The starting design is a nanobody that sets all three of its CDR loops against a bacterial nucleotidyltransferase domain-containing protein.

Target sequence: MKDTGLSVATINILVEAFSKYPEIDDVILYGSRAKGNYTSRSDIDLVVKGIISRHIISKILLDLDDSDILYSVDLQSYNDLKNQELIDHIDRVGIVLYKK

Starting nanobody: QVQLVESGGSLVQPGGSLRLSCAASGRTSSILVMGWFRQAPGKEREFVAAISWQDGDTNYADSAKGRFTLSRDNTKNTVYLQMNSLKPDDTAVYYCAALRFYLYTYEPEAYNYWGQGTQVTVSS

The two are predicted to dock like this:
């Protein structure tokens, strides 16, 4: 299994935040943590699938900012992505981190 | 909401083989990782092996490498632990466990669901 560098404590914070929103179907990790070339300061790059408004994205990010999480979290809706190279990267190497 | 049921534990002689099964039922679509732990008398529960449900990648404890093989059957929501070259030190209760998130961990506290366990005894 791939080493994402995410601890149990970090995963629990993320899962608690996501579980509040039944609109979320999947959360997919991409970027350096999905590729296994992260550093101790690497962001957590996430994309969500589901019927997700920008309001819900903002609420999740506010909840994470108010938590004990030590990393910057980049959170976007899959359906809002415009960059085809990013979409192809996520589709090819993305790791499903959480499912409803 | 997820039930895990182990089977296949028995008494075997040193050098023998045994195959354990763990069947998942309930809301199994949320399972991302399945694994095996074991607990010998007087010892703490220890990691044996885990498999990613989405791609079939495995991790093994050092004590299991080369002797144990973890596999899955997606159509039956079942994982199998094939144990070869069994030693008396492998005597333990073997527990199936599952995670609802993708996490590389040996820590039993991280796992969301547990089976009741199945006894494996390696003795002459």
């Amino acid at each position: 299994m791939k080493d994402t560098g995410l601890s149990v404590a970090t995963i629990n914070i993320l899962v608690e935040a996501f579980s509040k929103y039944p609109e979320i179907d999947d959360v997919i990790l991409y970027g350096s943590r999905a590729k296994g070339n992260y550093t101790s300061r690497s962001d957590i790059d996430l994309v969500v699938k589901g019927i997700i408004s920008r309001h819900i994205i903002s609420k999740i990010l506010l909840d994470l900012d108010d938590s004990d999480i030590l990393y910057s979290v980049d959170l976007q809706s899959y359906n809002d992505l415009k960059n085809q190279e990013l979409i192809d990267h996520i589709d090819r190497v993305g790791i499903v981190l959480y499912k409803k | 909401q997820v039930q895990l049921v182990e089977s296949g534990g028995s008494l075997v002689q040193p050098g023998g083989s045994l195959r354990l099964s763990c069947a998942a039922s309930g809301r199994t679509s949320s399972i991302l990782v399945m694994g095996w732990f074991r607990q010998a008398p007087g010892k703490e529960r220890e990691f044996v092996a885990a498999i990613s449900w989405q791609d079939g990648d495995t991790n093994y404890a050092d004590s299991a490498k080369g002797r144990f093989t973890l596999s899955r059957d997606n159509t039956k929501n079942t994982v199998y632990l094939q144990m070869n070259s069994l030693k008396p030190d492998d005597t333990a209760v073997y527990y199936c466990a599952a995670l609802r998130f993708y996490l590389y961990t040996y820590e039993p506290e991280a796992y969301n669901y547990w089976g009741q366990g199945t006894q494996v005894t390696v003795s002459s």

Residues are numbered sequentially along each chain, not by an antibody scheme. In CDR3, Y102 lies between the target's N-terminal segment and a strand near its C terminus, hydrogen bonding to the backbone of target K2 and L97. Binder F101, L103 and A110 rest on the target helix that carries V8, I11 and V15. Binder L32 covers target residues V96 to K99, while binder V33, S52, D57 and N59 surround the target's M1. All structures and effects described here come from computation, not from experiment.

The first variant changes N to L at position 59 and F to V at position 101. Our model suggests that the pair greatly enhances recognition of the target. L59 gives up a hydrogen bond to target M1 but still lies against it, a nonpolar partner for methionine. The smaller V101 keeps target I11 and releases V15. Binder T58 gains a backbone hydrogen bond with target M1, and Y104 takes over from Y102 in packing against target K2. Neither change can be credited alone, and both enter the running best.

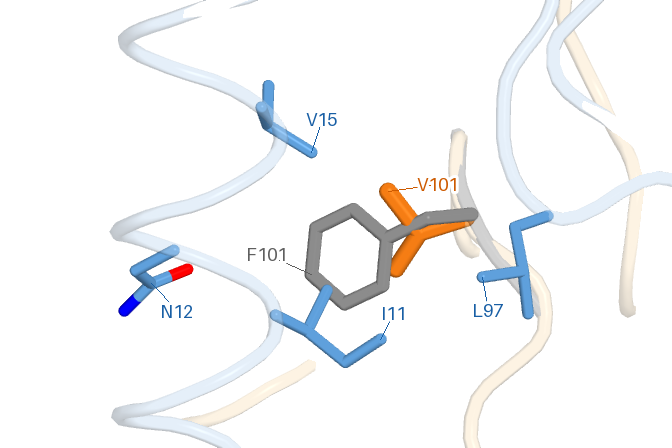
F to V at position 101, with the old side chain gray, the new one orange and target I11, N12, V15 and L97 blue. These views use one predicted model apiece and draw its polar contacts as dashes; the description keeps to bonds found in a majority of the models.

Y to F at position 102 with L to V at position 103: a much worse binder, by prediction. The first change removes the hydroxyl that probably bonds to the backbone of target K2, and the second shortens a side chain resting on target V8. The variant cannot be placed reliably, so either loss could be responsible.

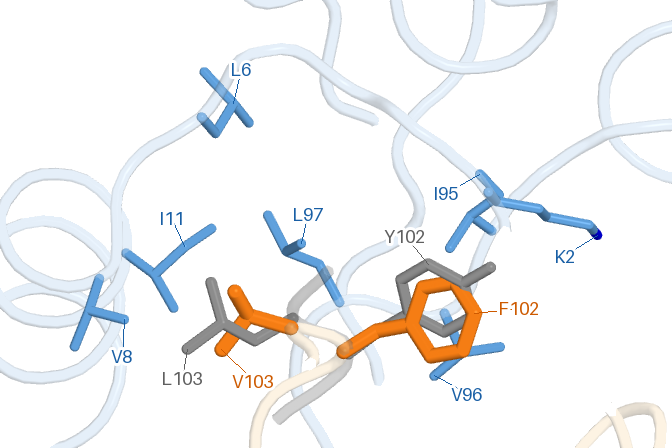
Y to F at position 102 and L to V at position 103, near target K2, V8, I11 and L97.

For the variant with Y to V at position 102, predicted affinity falls sharply relative to the running best. Tyrosine reaches target M1, K2, T4, I95 and L97, tying both ends of the chain together. Valine is presumably too short to do so, and no dependable binding arrangement emerges.

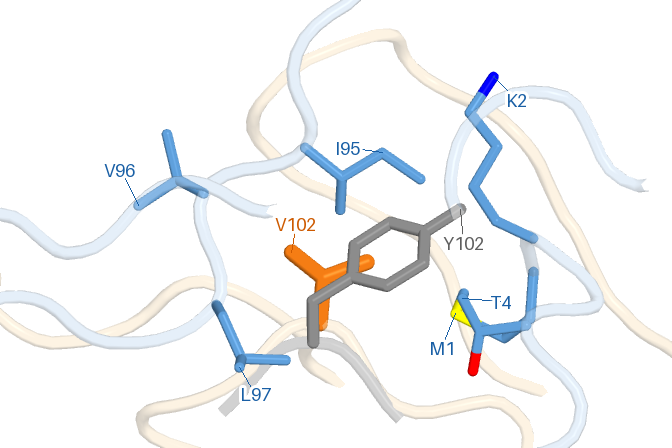
Y to V at position 102, among target M1, K2, T4, I95 and L97.

Changing S to N at position 30 and A to N at position 110 enhances recognition in our model. Binder S30 has no stable contact, whereas N30 reaches target K99, and N110 settles against target V8, which alanine only grazes. The longer side chains plausibly close small gaps, though their shares cannot be separated. Both changes are carried forward.

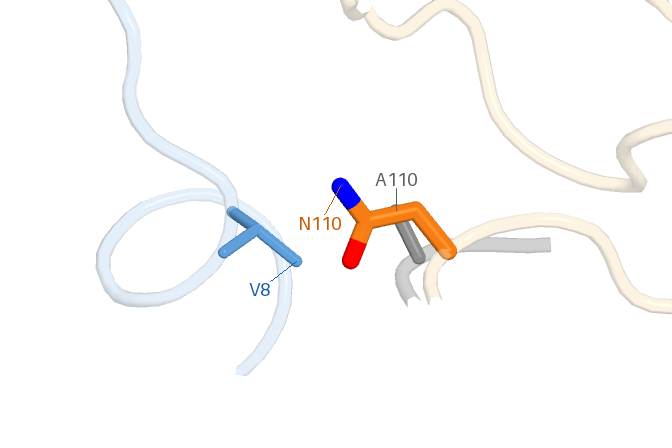
A to N at position 110, beside target V8.

Q to F at position 54 with V to G at position 101: a far weaker predicted binder. In the running best, Q54 lies along target I95 and V96 and hydrogen bonds to the V96 backbone. A phenylalanine side chain cannot make that bond, and glycine has no side chain to offer target I11. Both losses may matter, but the new complex is too uncertain to tell.

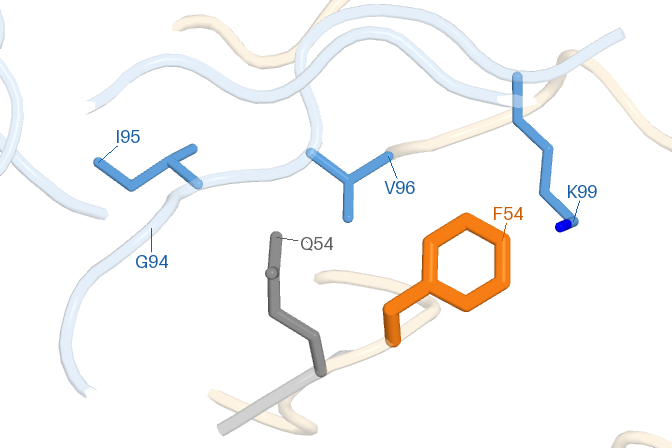
Q to F at position 54, near target G94, I95, V96 and K99.

With Y to M at position 102, computed affinity drops steeply, and the nanobody finds no convincing position. Methionine is long and nonpolar but lacks a ring and a hydroxyl, which suggests that hydrophobic reach alone cannot replace tyrosine between target K2 and L97.

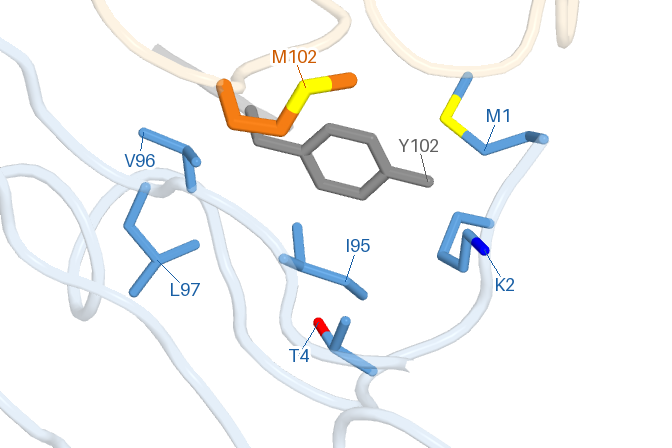
Y to M at position 102, among target M1, K2, T4, I95 and L97.

Our model suggests that L to P at position 32, together with A to L at position 50, severely hinders recognition. Proline may distort CDR1 and sacrifice leucine's broad contact with target V96 to K99. Binder A50 only skims target M1, and a leucine there might crowd it. Without a trustworthy structure, both explanations remain tentative.

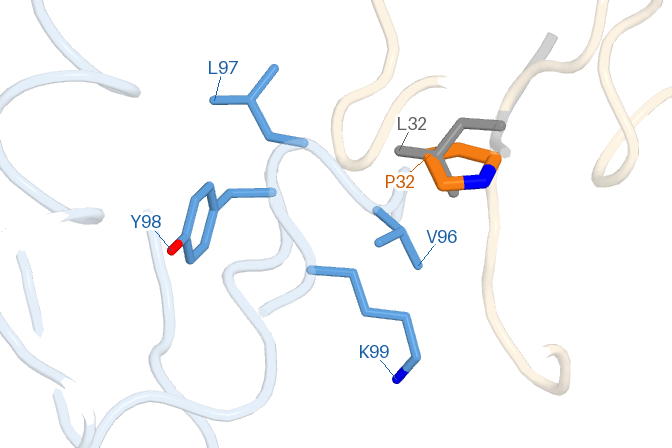
L to P at position 32, facing target V96, L97, Y98 and K99.

N to D at position 30 with Y to P at position 104: a much poorer binder in the model. Binder N30 touches target K99, where a negative charge might seem welcome. Binder Y104, however, spreads over target M1, K2 and D3, and proline removes that aromatic surface while constraining CDR3. The variant's contacts are unresolved, so the aspartate's own effect is unknown.

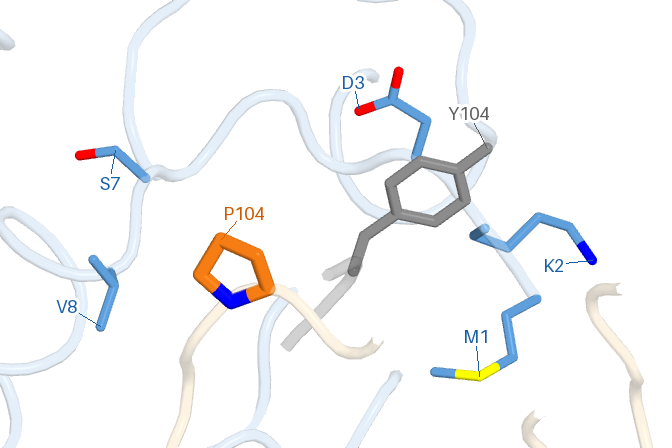
Y to P at position 104, with the variant laid onto the earlier design's pose, near target M1, K2 and D3.

For the variant with Q to I at position 54 and Y to I at position 102, expected affinity falls far below the running best. Isoleucine could suit the nonpolar target I95, which both original residues touch, but it cannot reproduce their side-chain hydrogen bonds to the target backbone. That may be why no clear binding mode is found.

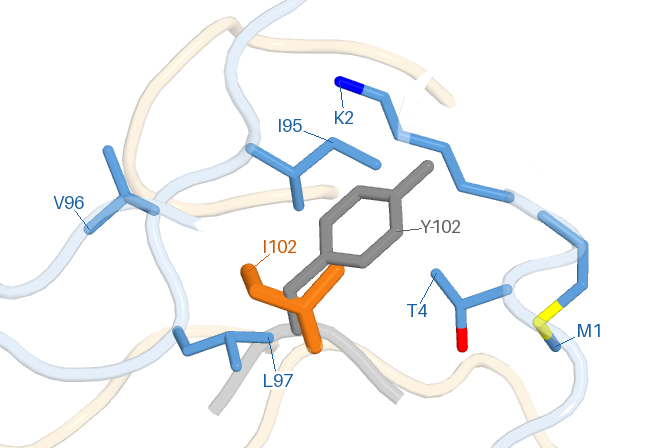
Y to I at position 102, among target M1, K2, T4, I95 and L97.

Changing S to Y at position 29 and L to I at position 59 is predicted to hinder recognition. Y29 reaches target K100, where serine only brushes K99. I59 stays on target M1, and binder D57 now packs there too. These contacts do not explain the decline, and they show that an added contact need not be a gain.

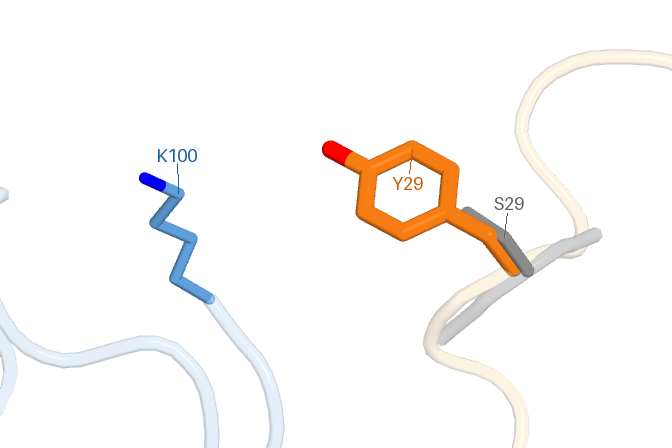
S to Y at position 29, beside target K100.

V to I at position 33: essentially no change in predicted binding. Both side chains lie against target M1, and binder D57 again joins them. The site appears to tolerate an extra carbon without rewarding it, so the running best keeps valine.

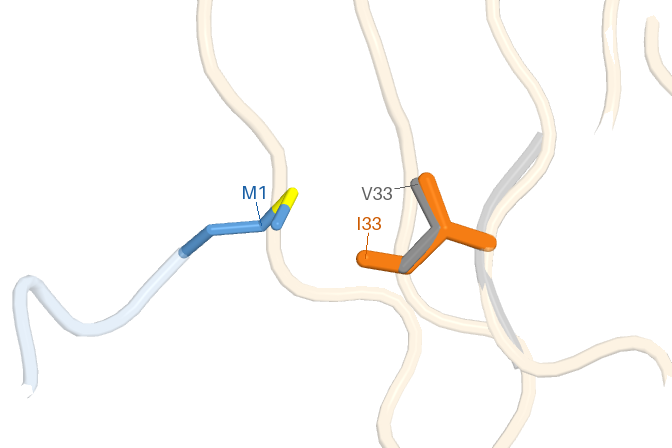
V to I at position 33, beside target M1.

With S to F at position 29 and Y to E at position 104, modelled affinity falls a long way. F29 hardly reaches target K99 and K100, and E104 retains only a faint touch on target M1 where tyrosine covers M1 to D3. Binder Q54 also loses target I95, and binder Y102 loses target T4. These losses seem to outweigh a new salt bridge from binder D55 to target K2 and a contact from binder V101 to target V15.

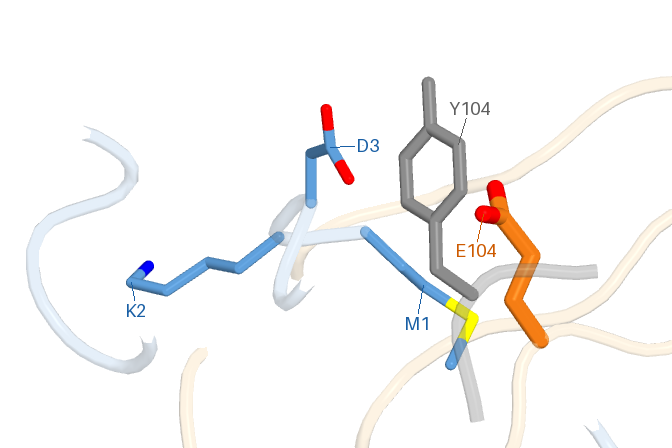
Y to E at position 104, near target M1, K2 and D3.

Our model suggests that W to L at position 53 enhances recognition. Neither residue makes a lasting contact with the target, although binder D57 gains packing on target M1. That contact also appears in variants that do not improve, so it is not a sufficient explanation. Removing the bulky ring may help indirectly, through the shape of CDR2. L53 joins the running best.

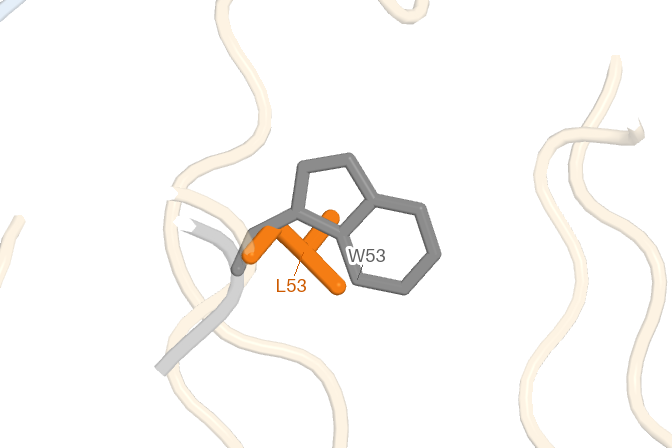
W to L at position 53, with no target residue close enough to be drawn.

V to L at position 101: a worse binder, as computed. Leucine extends beyond target I11 to V15 and Y98, and binder L103 gains target I11, but binder Y102 loses target T4. A larger residue here may nudge CDR3 out of its preferred seat, which would also fit the earlier gain when phenylalanine gives way to valine.

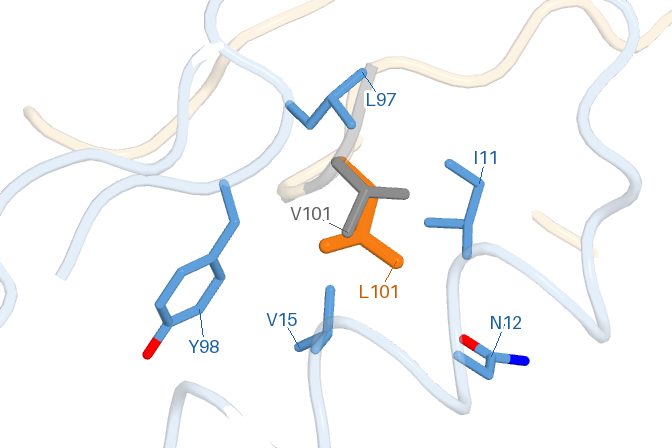
V to L at position 101, near target I11, V15, L97 and Y98.

For the variant with D to S at position 57 and L to N at position 59, predicted affinity drops sharply. D57 packs against target M1 and forms a salt bridge with target K2, while the short, neutral serine scarcely reaches either. N59 recovers its original hydrogen bond to target M1, yet binder Y104 comes away from target M1, K2 and D3. The restored bond apparently cannot offset the looser hold on the N terminus.

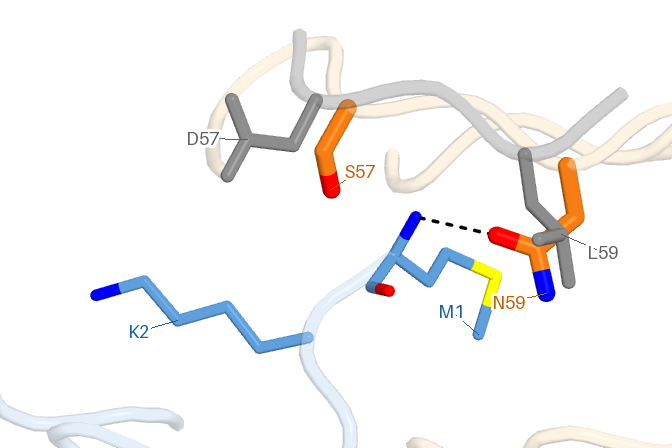
D to S at position 57 and L to N at position 59, beside target M1 and K2.

Changing Q to Y at position 54 and V to D at position 101 strongly hinders recognition in our model. Tyrosine may fit poorly where glutamine bonds to target V96, and aspartate would bring a charge against the nonpolar target I11. No reliable complex is available to distinguish these possibilities.

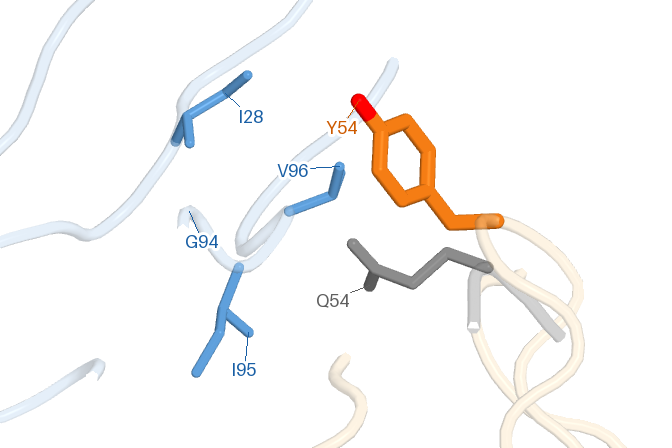
Q to Y at position 54, near target I28, G94, I95 and V96.

N to Y at position 110: a far worse predicted binder. Both residues rest on target V8, so the contacts leave this result unexplained. One possibility is that the ring is too bulky for a space that accommodates alanine or asparagine.

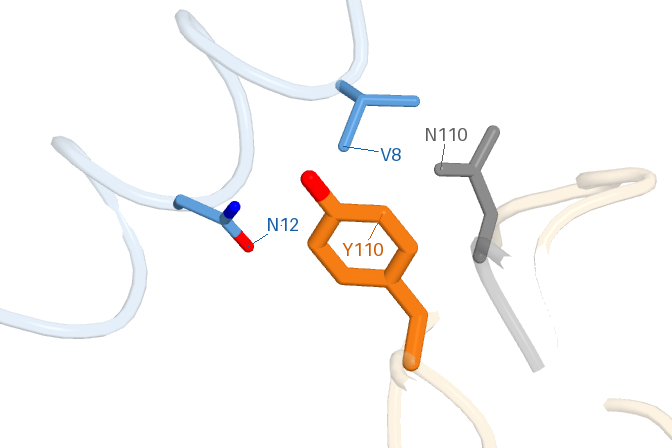
N to Y at position 110, beside target V8 and N12.

With I to G at position 51 and Y to P at position 104, computed affinity falls steeply. Binder position 51 stays at the fringe of target M1, though glycine may loosen CDR2. P104 meets target V8 instead of the M1 to D3 stretch that tyrosine covers, suggesting a rearranged interface with less grip on the N terminus.

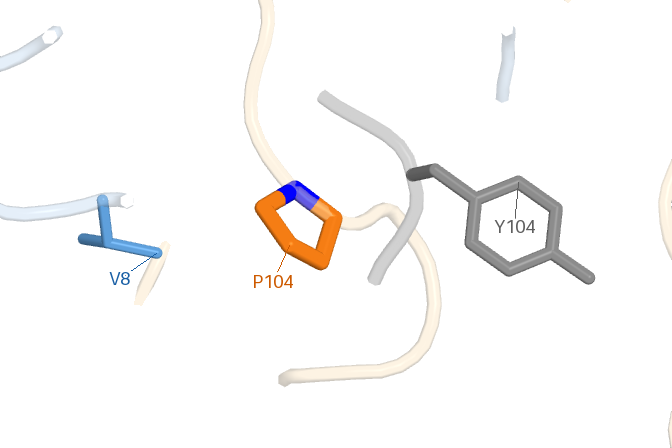
Y to P at position 104, with the old binder laid onto the new pose, beside target V8.

The best design overall combines S to N at position 30, W to L at position 53, N to L at position 59, F to V at position 101 and A to N at position 110. It is predicted to bind far better than the start, and its interface is modelled with confidence.

Final nanobody: QVQLVESGGSLVQPGGSLRLSCAASGRTSNILVMGWFRQAPGKEREFVAAISLQDGDTLYADSAKGRFTLSRDNTKNTVYLQMNSLKPDDTAVYYCAALRVYLYTYEPENYNYWGQGTQVTVSS

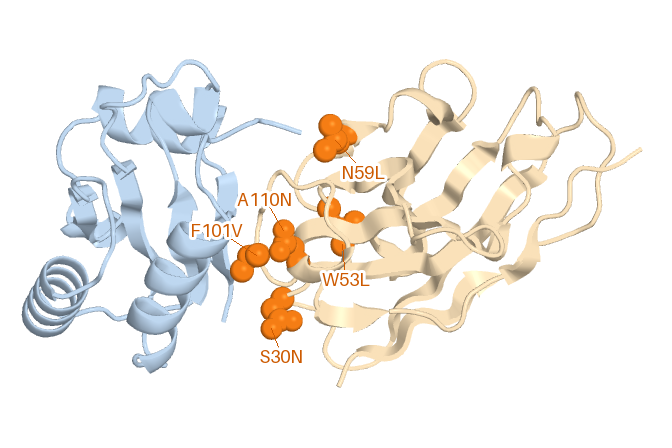
The whole final complex, with the target pale blue, the binder pale orange and the side chains that differ from the start as orange spheres.

The predictions favor a binder that holds the target's N terminus and C-terminal strand together. Tyrosine at binder position 102 spans the two, and every variant that replaces it fares much worse. Around target M1 and K2, the favored binder residues are valine or isoleucine at 33, leucine at 59, an acidic D57 and an aromatic Y104, with T58 supplying a backbone hydrogen bond. Along the strand, they are a nonpolar L32, a hydrogen-bonding Q54 and N30 at the edge. Apart from positions 33 and 102, these side-chain preferences rest on paired changes and are less certain.

Against the target helix, the predictions favor moderate size, with V101 and N110 alongside L103, and away from direct contact they prefer leucine to tryptophan at 53. They argue against extra bulk at 101 or 110 and, more tentatively, against proline at 32 or 104, glycine or a negative charge at 101, and aromatic residues at 29 or 54. Extra contacts appear worthwhile only when the existing hold on both ends of the target survives.